# Shaping a nanobody against a Runella lipoprotein-sorting protein

A lone histidine sits among the lysines, threonines and hydrophobic side chains of this binding site, which is built largely from β-strands. The target is an outer membrane lipoprotein-sorting protein from Runella, possibly one domain of it, and the binder is a 114-residue nanobody. All structures here, and the effects of every mutation, come from computation rather than measurement.

Target sequence: MSIPVSYWKLFVAFFVVNQLIAQNVRKVSATMTMRTAHKGKTINTRAELCYATSGRMVTLFPKPAELYVFNNSNGEIKVFDPTKNTVLQQQNATYSTETTQFFYFLHNRKADLGLSSMGFSLSQTKFEDGLMISTWKSPTPMAKSIKRVELVHKGQNPIFMKYIDPSERTIKKVYYYEYTKLGSVDFPQTITQIDYVTAKDSIITKTAYGALKINEQVTSTLLDFVIPANAKILK

Starting nanobody: DVQLQESGGGLVQAGGSLRLSCAASGSVLLFNIMGWWRQAPGKEREFVARISRDGDTDLADSVKGRFTISIDSAENTLALQMNRLKPEDTAVYYCFASQGGLYWGQGTQVTVSS

The predicted pose of the binder on its target:
Amino acid sequence: MSIPVSYWKLFVAFFVVNQLIAQNVRKVSATMTMRTAHKGKTINTRAELCYATSGRMVTLFPKPAELYVFNNSNGEIKVFDPTKNTVLQQQNATYSTETTQFFYFLHNRKADLGLSSMGFSLSQTKFEDGLMISTWKSPTPMAKSIKRVELVHKGQNPIFMKYIDPSERTIKKVYYYEYTKLGSVDFPQTITQIDYVTAKDSIITKTAYGALKINEQVTSTLLDFVIPANAKILK
Amino acid sequence: DVQLQESGGGLVQAGGSLRLSCAASGSVLLFNIMGWWRQAPGKEREFVARISRDGDTDLADSVKGRFTISIDSAENTLALQMNRLKPEDTAVYYCFASQGGLYWGQGTQVTVSS
Repeated sequence: MSIPVSYWKLFVAFFVVNQLIAQNVRKVSATMTMRTAHKGKTINTRAELCYATSGRMVTLFPKPAELYVFNNSNGEIKVFDPTKNTVLQQQNATYSTETTQFFYFLHNRKADLGLSSMGFSLSQTKFEDGLMISTWKSPTPMAKSIKRVELVHKGQNPIFMKYIDPSERTIKKVYYYEYTKLGSVDFPQTITQIDYVTAKDSIITKTAYGALKINEQVTSTLLDFVIPANAKILK
Repeated sequence: DVQLQESGGGLVQAGGSLRLSCAASGSVLLFNIMGWWRQAPGKEREFVARISRDGDTDLADSVKGRFTISIDSAENTLALQMNRLKPEDTAVYYCFASQGGLYWGQGTQVTVSS
């Protein structure tokens, strides 16, 4: 039994092409819509963003006055106003791209959504009705405001989080839904967060990602944007 | 997480004025809403004022005509101008901001003496 050398080379080439289709995500572009509802009023914000899995993110808010926001994994943030040619620059771990949904889902952190990195410890796991329910105890510094977090998975995907205070009141709920494939990973296109300020007063924020594109499909030039050298630095 | 830091609280006589400021670790222009809640001793936290990203404002009925909320983009701060203060305005005042999540300051004490 002999197979011609040309067929073997074609078989290897076909196999390599198939692996390129199932590629790792190196960058993502998306549109973002964020609706915030409070006391009968809804505020809508739109943005365009591009995220590099190396840790950079650039977000454009194109409202009447454009704003560019630059984040990296080191906690640097720059906010550039092209109309005024000004840049606000700050450094804080809270601005890190490693606290974003793109980081958690694209770097395989959806098992705990960063809870362990924030000092929470897993205290219980149970399975009910095809769902995994995990309970995470807050670290001592947070114990005055947050007692525990309950995290629910369907399969490998988080679908719900609930934050509970020391008085057993729910202070925050987060819903993850409308999952889609983003390269090889499941990514929730829509996140709804409910913040309970009091029993009678809550703020609801719905974030939706659309026009998701990866790698060579990304036509956005946001990651290549350079702040003019003569921009005035704000404090 | 965004950090918010209040300043400008203190003791003032009834009829007086105070200006609260809230500095944000990030641009105040990026939040969908910013605002103020207050909490008097023994009471639940209550809404005082909010300002949306498009400049629209809303104030609690108890403070309308006396308080003004504004954003100072040059200083990157949220402000609450409080005029004609009453003893009933005595509370801890909390700055808040929303941008996909809700962030709170640690609060600043305002005490209005009769």

Numbering runs sequentially along each chain, without an antibody scheme. Each round mutates the parent, the best nanobody so far, and is compared with it.

## Round 1

In the binder, CDR1 Asn32 hydrogen-bonds to target Thr36 and Thr45, while CDR3 Gly101 grazes target Gln193 and Asp195. What does p.Asn32Pro + p.Gly101Gln do?

Result: Predicted binding is reduced, and the parent stays. The model cannot place the complex reliably. Proline lacks asparagine's hydrogen-bonding amide, a plausible cost, though either mutation could be responsible.

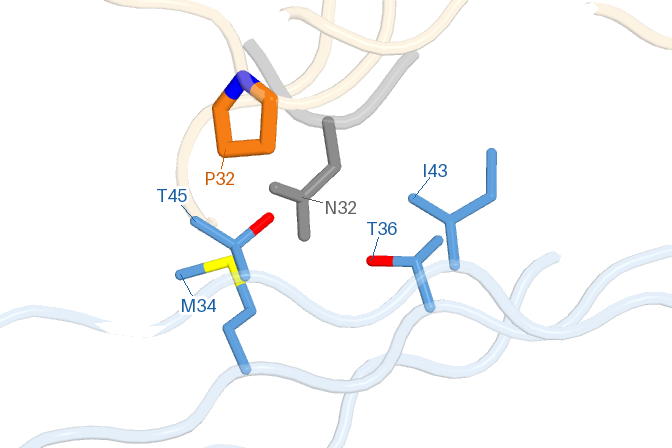
p.Asn32Pro near target Thr36 and Thr45, with the old side chain gray, the new one orange and target residues blue. Throughout, dashed lines are the polar contacts of just the one model drawn; some don't hold up in repeat predictions, and the text doesn't count them.

## Round 2

Binder Arg50, in CDR2, hydrogen-bonds to target His38, including its backbone, and leans on target Lys41. How does p.Arg50Gly fare?

Result: The calculation disfavors it, so it is dropped. Gly50 makes no lasting contact, and binder Phe47 loses target Lys39. Removing the side chain altogether probably leaves this patch too bare.

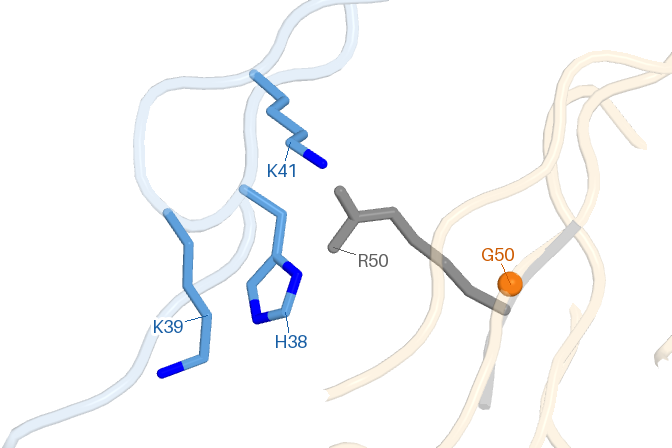
p.Arg50Gly beside target His38, Lys39 and Lys41.

## Round 3

Binder Leu30, in CDR1, rests against target Val69, and CDR3 Gly100 skims target Gln193 and Thr205. What follows from p.Leu30Ile + p.Gly100Phe?

Result: Predicted affinity increases, and both mutations enter the parent. Ile30 keeps Val69 and adds target Tyr95. Phe100 covers target Met32 and Met34, and its backbone hydrogen-bonds to Gln193. Flexible methionines accommodate aromatic rings well, so extra hydrophobic burial is a likely reason, although the credit cannot be divided.

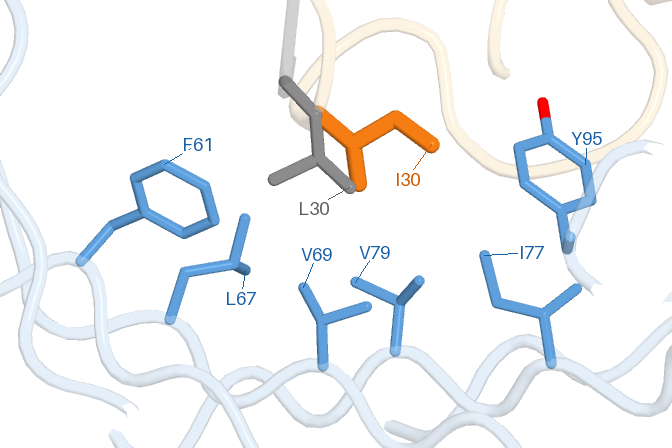
p.Leu30Ile among target Val69, Val79 and Tyr95.

## Round 4

Binder Leu29, in CDR1, meets target Leu67, and binder Arg50 lies against target His38 and hydrogen-bonds to it. What happens with p.Leu29Pro + p.Arg50Asn?

Result: The modelled interface deteriorates sharply, and the pair is discarded. No dependable binding geometry emerges. Proline may distort CDR1, but this round cannot separate that from the shortening at position 50.

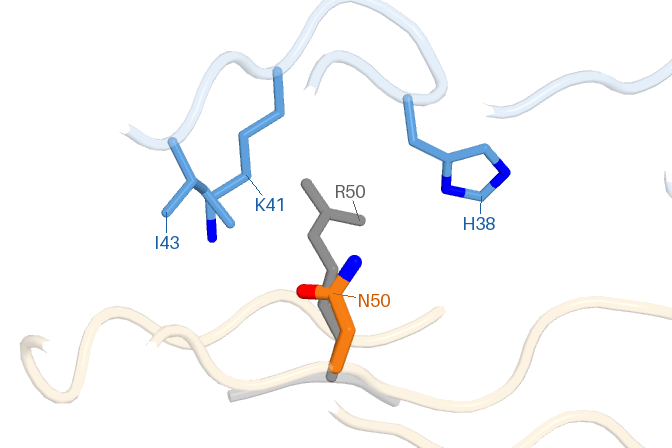
p.Arg50Asn near target His38, Lys41 and Ile43.

## Round 5

In CDR3, binder Gln99 lies against target Met34. What is the effect of p.Gln99Phe?

Result: This single mutation is expected to enhance affinity and is carried forward. Phe99 only brushes Met34, while binder Ile33 gains contact with target Thr36. A nonpolar ring may suit the methionine-rich surroundings, but the contacts do not clearly explain the gain.

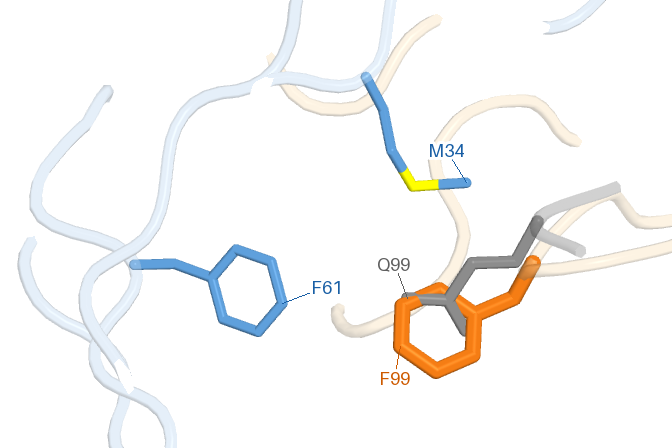
p.Gln99Phe with target Met34 and Phe61.

## Round 6

Binder Gly101 is just within reach of target Gln193, and its CDR3 neighbor Leu102 contacts target Asp195 and Ile203. How does p.Gly101Asp + p.Leu102Asn compare?

Result: Predicted binding is improved, making this the new parent. Asp101 forms a salt bridge with target Lys172, and Asn102 hydrogen-bonds to Asp195. Binder Arg45, Phe96 and Tyr103 also pick up contacts. Together, the two mutations seem to complement a charged patch better than glycine and leucine.

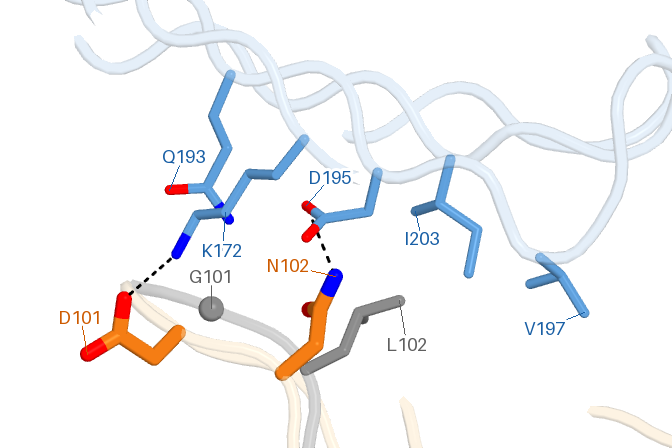
p.Gly101Asp + p.Leu102Asn facing target Lys172, Gln193 and Asp195.

## Round 7

Binder Phe31 (CDR1) and Thr57 (CDR2) make only glancing contact with target Tyr95 and Lys41, respectively. What comes of p.Phe31Leu + p.Thr57Val?

Result: Predicted affinity decreases, and neither is kept. Leu31 has no persistent contact, and Val57 remains marginal. Binder Ser73 loses its hydrogen bond to target Lys84, and binder Asp101 sits near the like-charged target Asp195. The cost may be indirect, perhaps through loop shape.

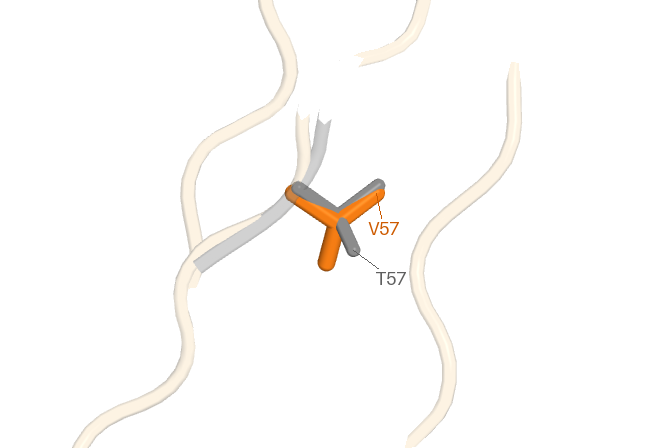
p.Thr57Val, with no target residue close enough to be drawn.

## Round 8

Binder Ile33 (CDR1) touches target Thr36 and Ile43, while binder Arg53 (CDR2) lies along target Thr45 and Phe61. What does p.Ile33Glu + p.Arg53Met bring?

Result: The calculation strongly disfavors the pair, and the parent stands. Glu33 retains only Ile43, and Met53 trades Phe61 for target Pro64. Hydrogen bonds to target Thr36, His38 and Asp201 disappear elsewhere. A carboxylate against hydrophobic Ile43 is a likely liability, though Met53 may contribute.

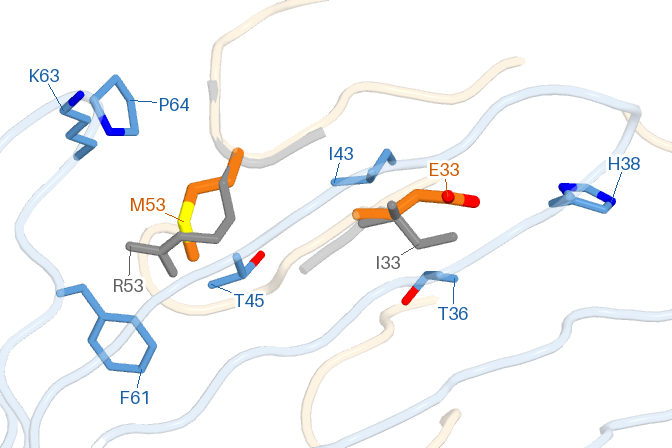
p.Ile33Glu + p.Arg53Met around target Thr36, Ile43, Thr45, Phe61 and Pro64.

## Round 9

Binder Ile30 now sits against target Val79, and CDR3 Phe96 against target Ile203. Where does p.Ile30Val + p.Phe96Leu lead?

Result: Predicted binding is essentially unchanged, so the parent is retained. Both smaller side chains keep their partners, suggesting that these hydrophobic contacts tolerate modest trimming.

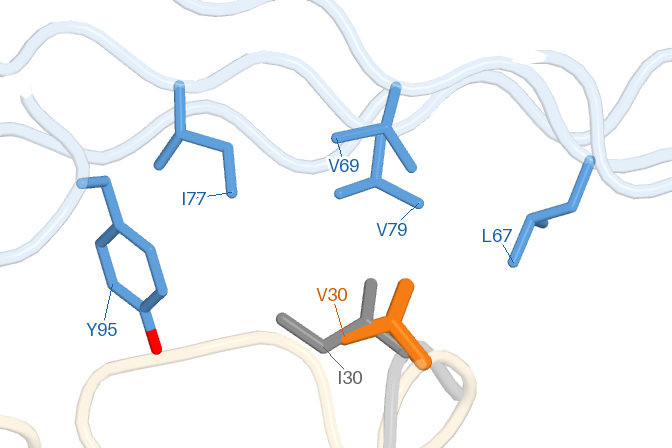
p.Ile30Val near target Val69, Val79 and Tyr95.

## Round 10

Binder Ile33 spans target Thr36 and Ile43, and CDR2 Ser52 also touches Ile43. How is p.Ile33Val + p.Ser52Tyr received?

Result: The pair is expected to reduce affinity and is set aside. Val33 reaches only Thr36, while Tyr52 contacts Ile43. Binder Phe100 and Asp101 gain contacts, but Asp101 also nears the negative target Asp195. Valine may be too short, or tyrosine too bulky.

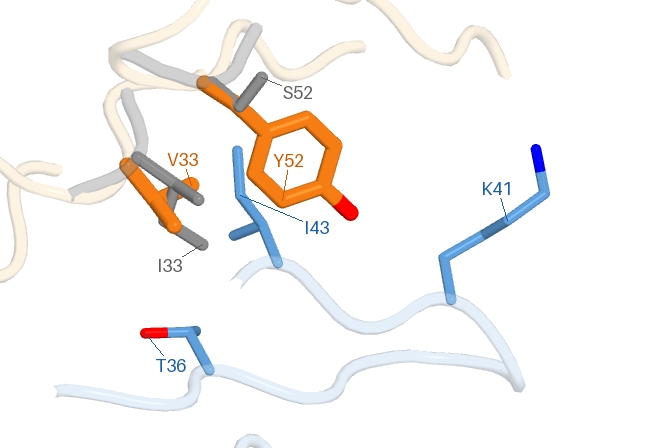
p.Ile33Val + p.Ser52Tyr beside target Thr36, Lys41 and Ile43.

## Round 11

The backbone of binder Gly26 (CDR1) hydrogen-bonds to target Gln90, and binder Asp58 (CDR2) grazes target Lys41. What about p.Gly26Tyr + p.Asp58Leu?

Result: The modelled interface deteriorates, leaving the parent in place. Tyr26 reaches target Ile77 and Tyr95, and Leu58 meets target Lys39. However, the bond from position 26 to Gln90 is gone, and binder Ile30 loses target Val79. The ring may displace CDR1, and removing an acid near lysines could also hurt.

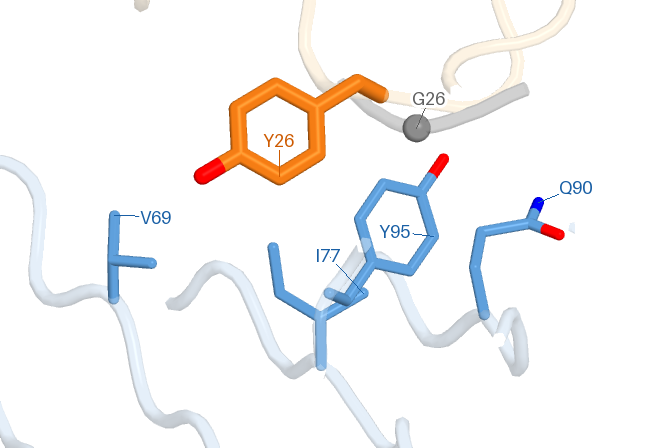
p.Gly26Tyr among target Ile77, Gln90 and Tyr95.

## Round 12

Binder Ser27, in CDR1, contacts target Val79, while binder Arg50 hydrogen-bonds to target His38 and rests on it and Lys41. What does p.Ser27Gly + p.Arg50Asn do?

Result: Predicted affinity holds about level, and the parent continues. Gly27 skims target Leu88, and Asn50 hardly reaches His38. New contacts, from binder Asp58 to Lys41 and binder Phe99 to target Met32, may compensate. Arginine thus appears replaceable in this setting, which casts suspicion on the proline in round 4.

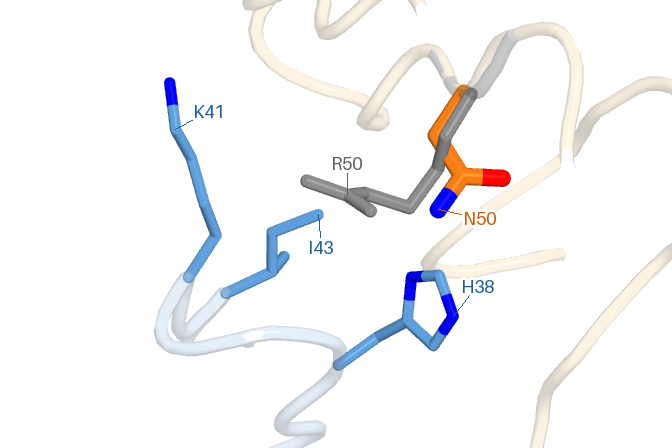
p.Arg50Asn with target His38, Lys41 and Ile43.

## Round 13

Binder Asn32 hydrogen-bonds to target Thr36 and Thr45, and binder Ile33 lies against target Thr36 and Ile43. How does p.Asn32Gln + p.Ile33Phe fare?

Result: The calculation favors the pair, and both join the parent. Gln32 preserves the threonine bonds, adds one to the backbone of target Met34, and nestles against Met34 and Ile43. Phe33 bridges Ile43 and target Ile203. Longer reach with similar chemistry probably helps, though neither mutation is tested alone.

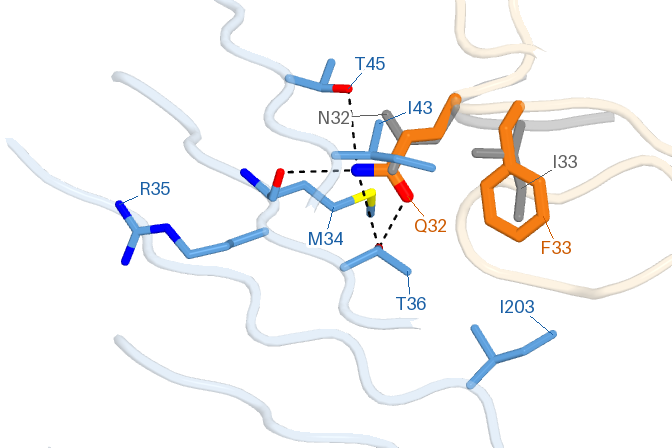
p.Asn32Gln + p.Ile33Phe against target Met34, Thr36, Ile43, Thr45 and Ile203.

## Round 14

Binder Leu29 rests on target Leu67, and CDR3 Tyr103 on target Thr94. What follows from p.Leu29Tyr + p.Tyr103Phe?

Result: There is no appreciable change in predicted binding, and neither is adopted. Tyr29 makes only faint contact with Leu67, while Phe103 keeps Thr94. The hydroxyl at position 103 seems dispensable.

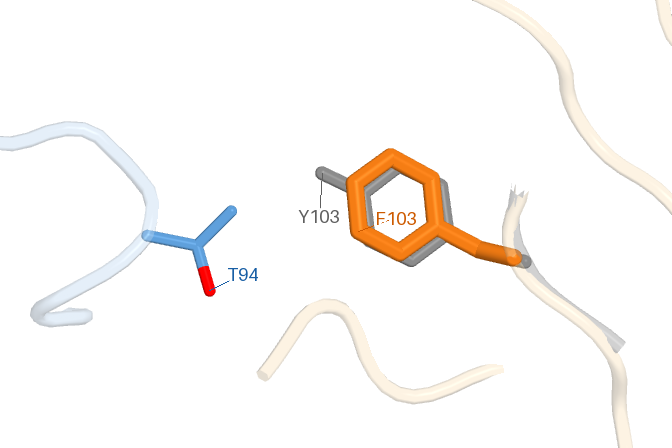
p.Tyr103Phe beside target Thr94.

## Round 15

Binder Phe33 links target Ile43 and Ile203, and binder Arg50 hydrogen-bonds to target His38 while touching Ile43. What happens with p.Phe33Trp + p.Arg50Tyr?

Result: Predicted binding is reduced, so the parent remains. Trp33 keeps both isoleucines and adds target Thr36. Tyr50 lies against target Lys41 and Ile43, without the His38 bond. Since round 12 tolerates losing that bond, crowding by two large rings around Ile43 may be the better explanation.

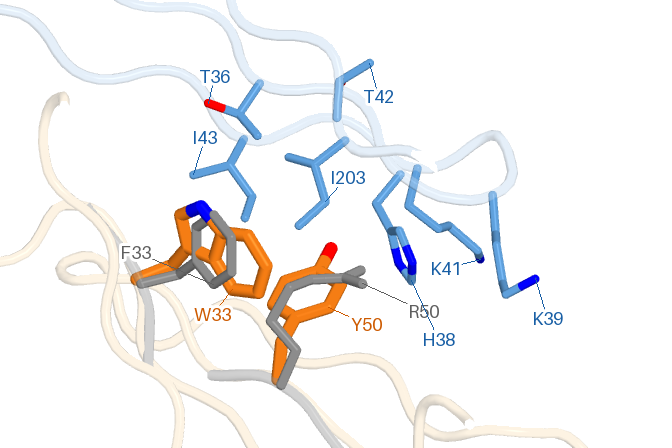
p.Phe33Trp + p.Arg50Tyr near target Thr36, His38, Lys41, Ile43 and Ile203.

## Round 16

Binder Ser27 touches target Val79, and binder Gln32 hydrogen-bonds to target Thr36, Thr45 and the Met34 backbone. What is the effect of p.Ser27Ile + p.Gln32Trp?

Result: Predicted affinity decreases, and the pair is rejected. Ile27 shifts to target Gln90 and Tyr95. Trp32 contacts Met34, Thr45 and target Phe61 but makes none of glutamine's hydrogen bonds. Binder Gly26 and Leu29 also lose their target partners. Added bulk apparently fails to repay these losses, whichever mutation is chiefly responsible.

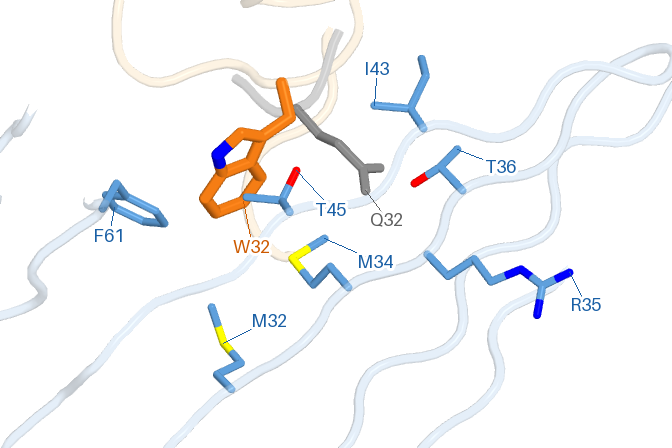
p.Gln32Trp among target Met34, Thr36, Thr45 and Phe61.

## The final design

The best design is the parent from round 13, carrying p.Leu30Ile + p.Asn32Gln + p.Ile33Phe + p.Gln99Phe + p.Gly100Phe + p.Gly101Asp + p.Leu102Asn. Its predicted binding is greatly improved over the start, and its interface is modelled with confidence.

Final nanobody: DVQLQESGGGLVQAGGSLRLSCAASGSVLIFQFMGWWRQAPGKEREFVARISRDGDTDLADSVKGRFTISIDSAENTLALQMNRLKPEDTAVYYCFASFFDNYWGQGTQVTVSS

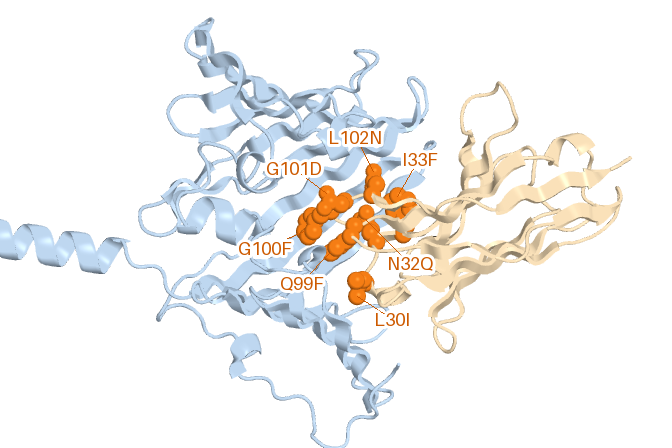
The whole final complex, with the target pale blue, the binder pale orange and side chains that differ from the start as orange spheres.

## What does this target want from a binder?

The predictions favor hydrophobic side chains over its nonpolar patches. Binder Phe99 and Phe100 cover target Met32 and Met34, binder Phe33 joins target Ile43 and Ile203, and binder Ile30 meets target Val79 and Tyr95.

Polar patches favor matching partners: binder Gln32 for target Thr36, Thr45 and the Met34 backbone, binder Asp101 for target Lys172, and binder Asn102 for target Asp195. Around target His38 and Lys41, the final model retains binder Trp37, Phe47, Arg50 and Asp58.

The calculation disfavors glycine at binder position 50. It also disfavors designs with proline at 29 or 32, glutamate or valine at 33, tryptophan at 32 or 33, or tyrosine at 26, 50 or 52, although each of these comes with a second mutation. Moderate hydrophobic bulk that preserves the surrounding hydrogen bonds is the pattern the predictions favor.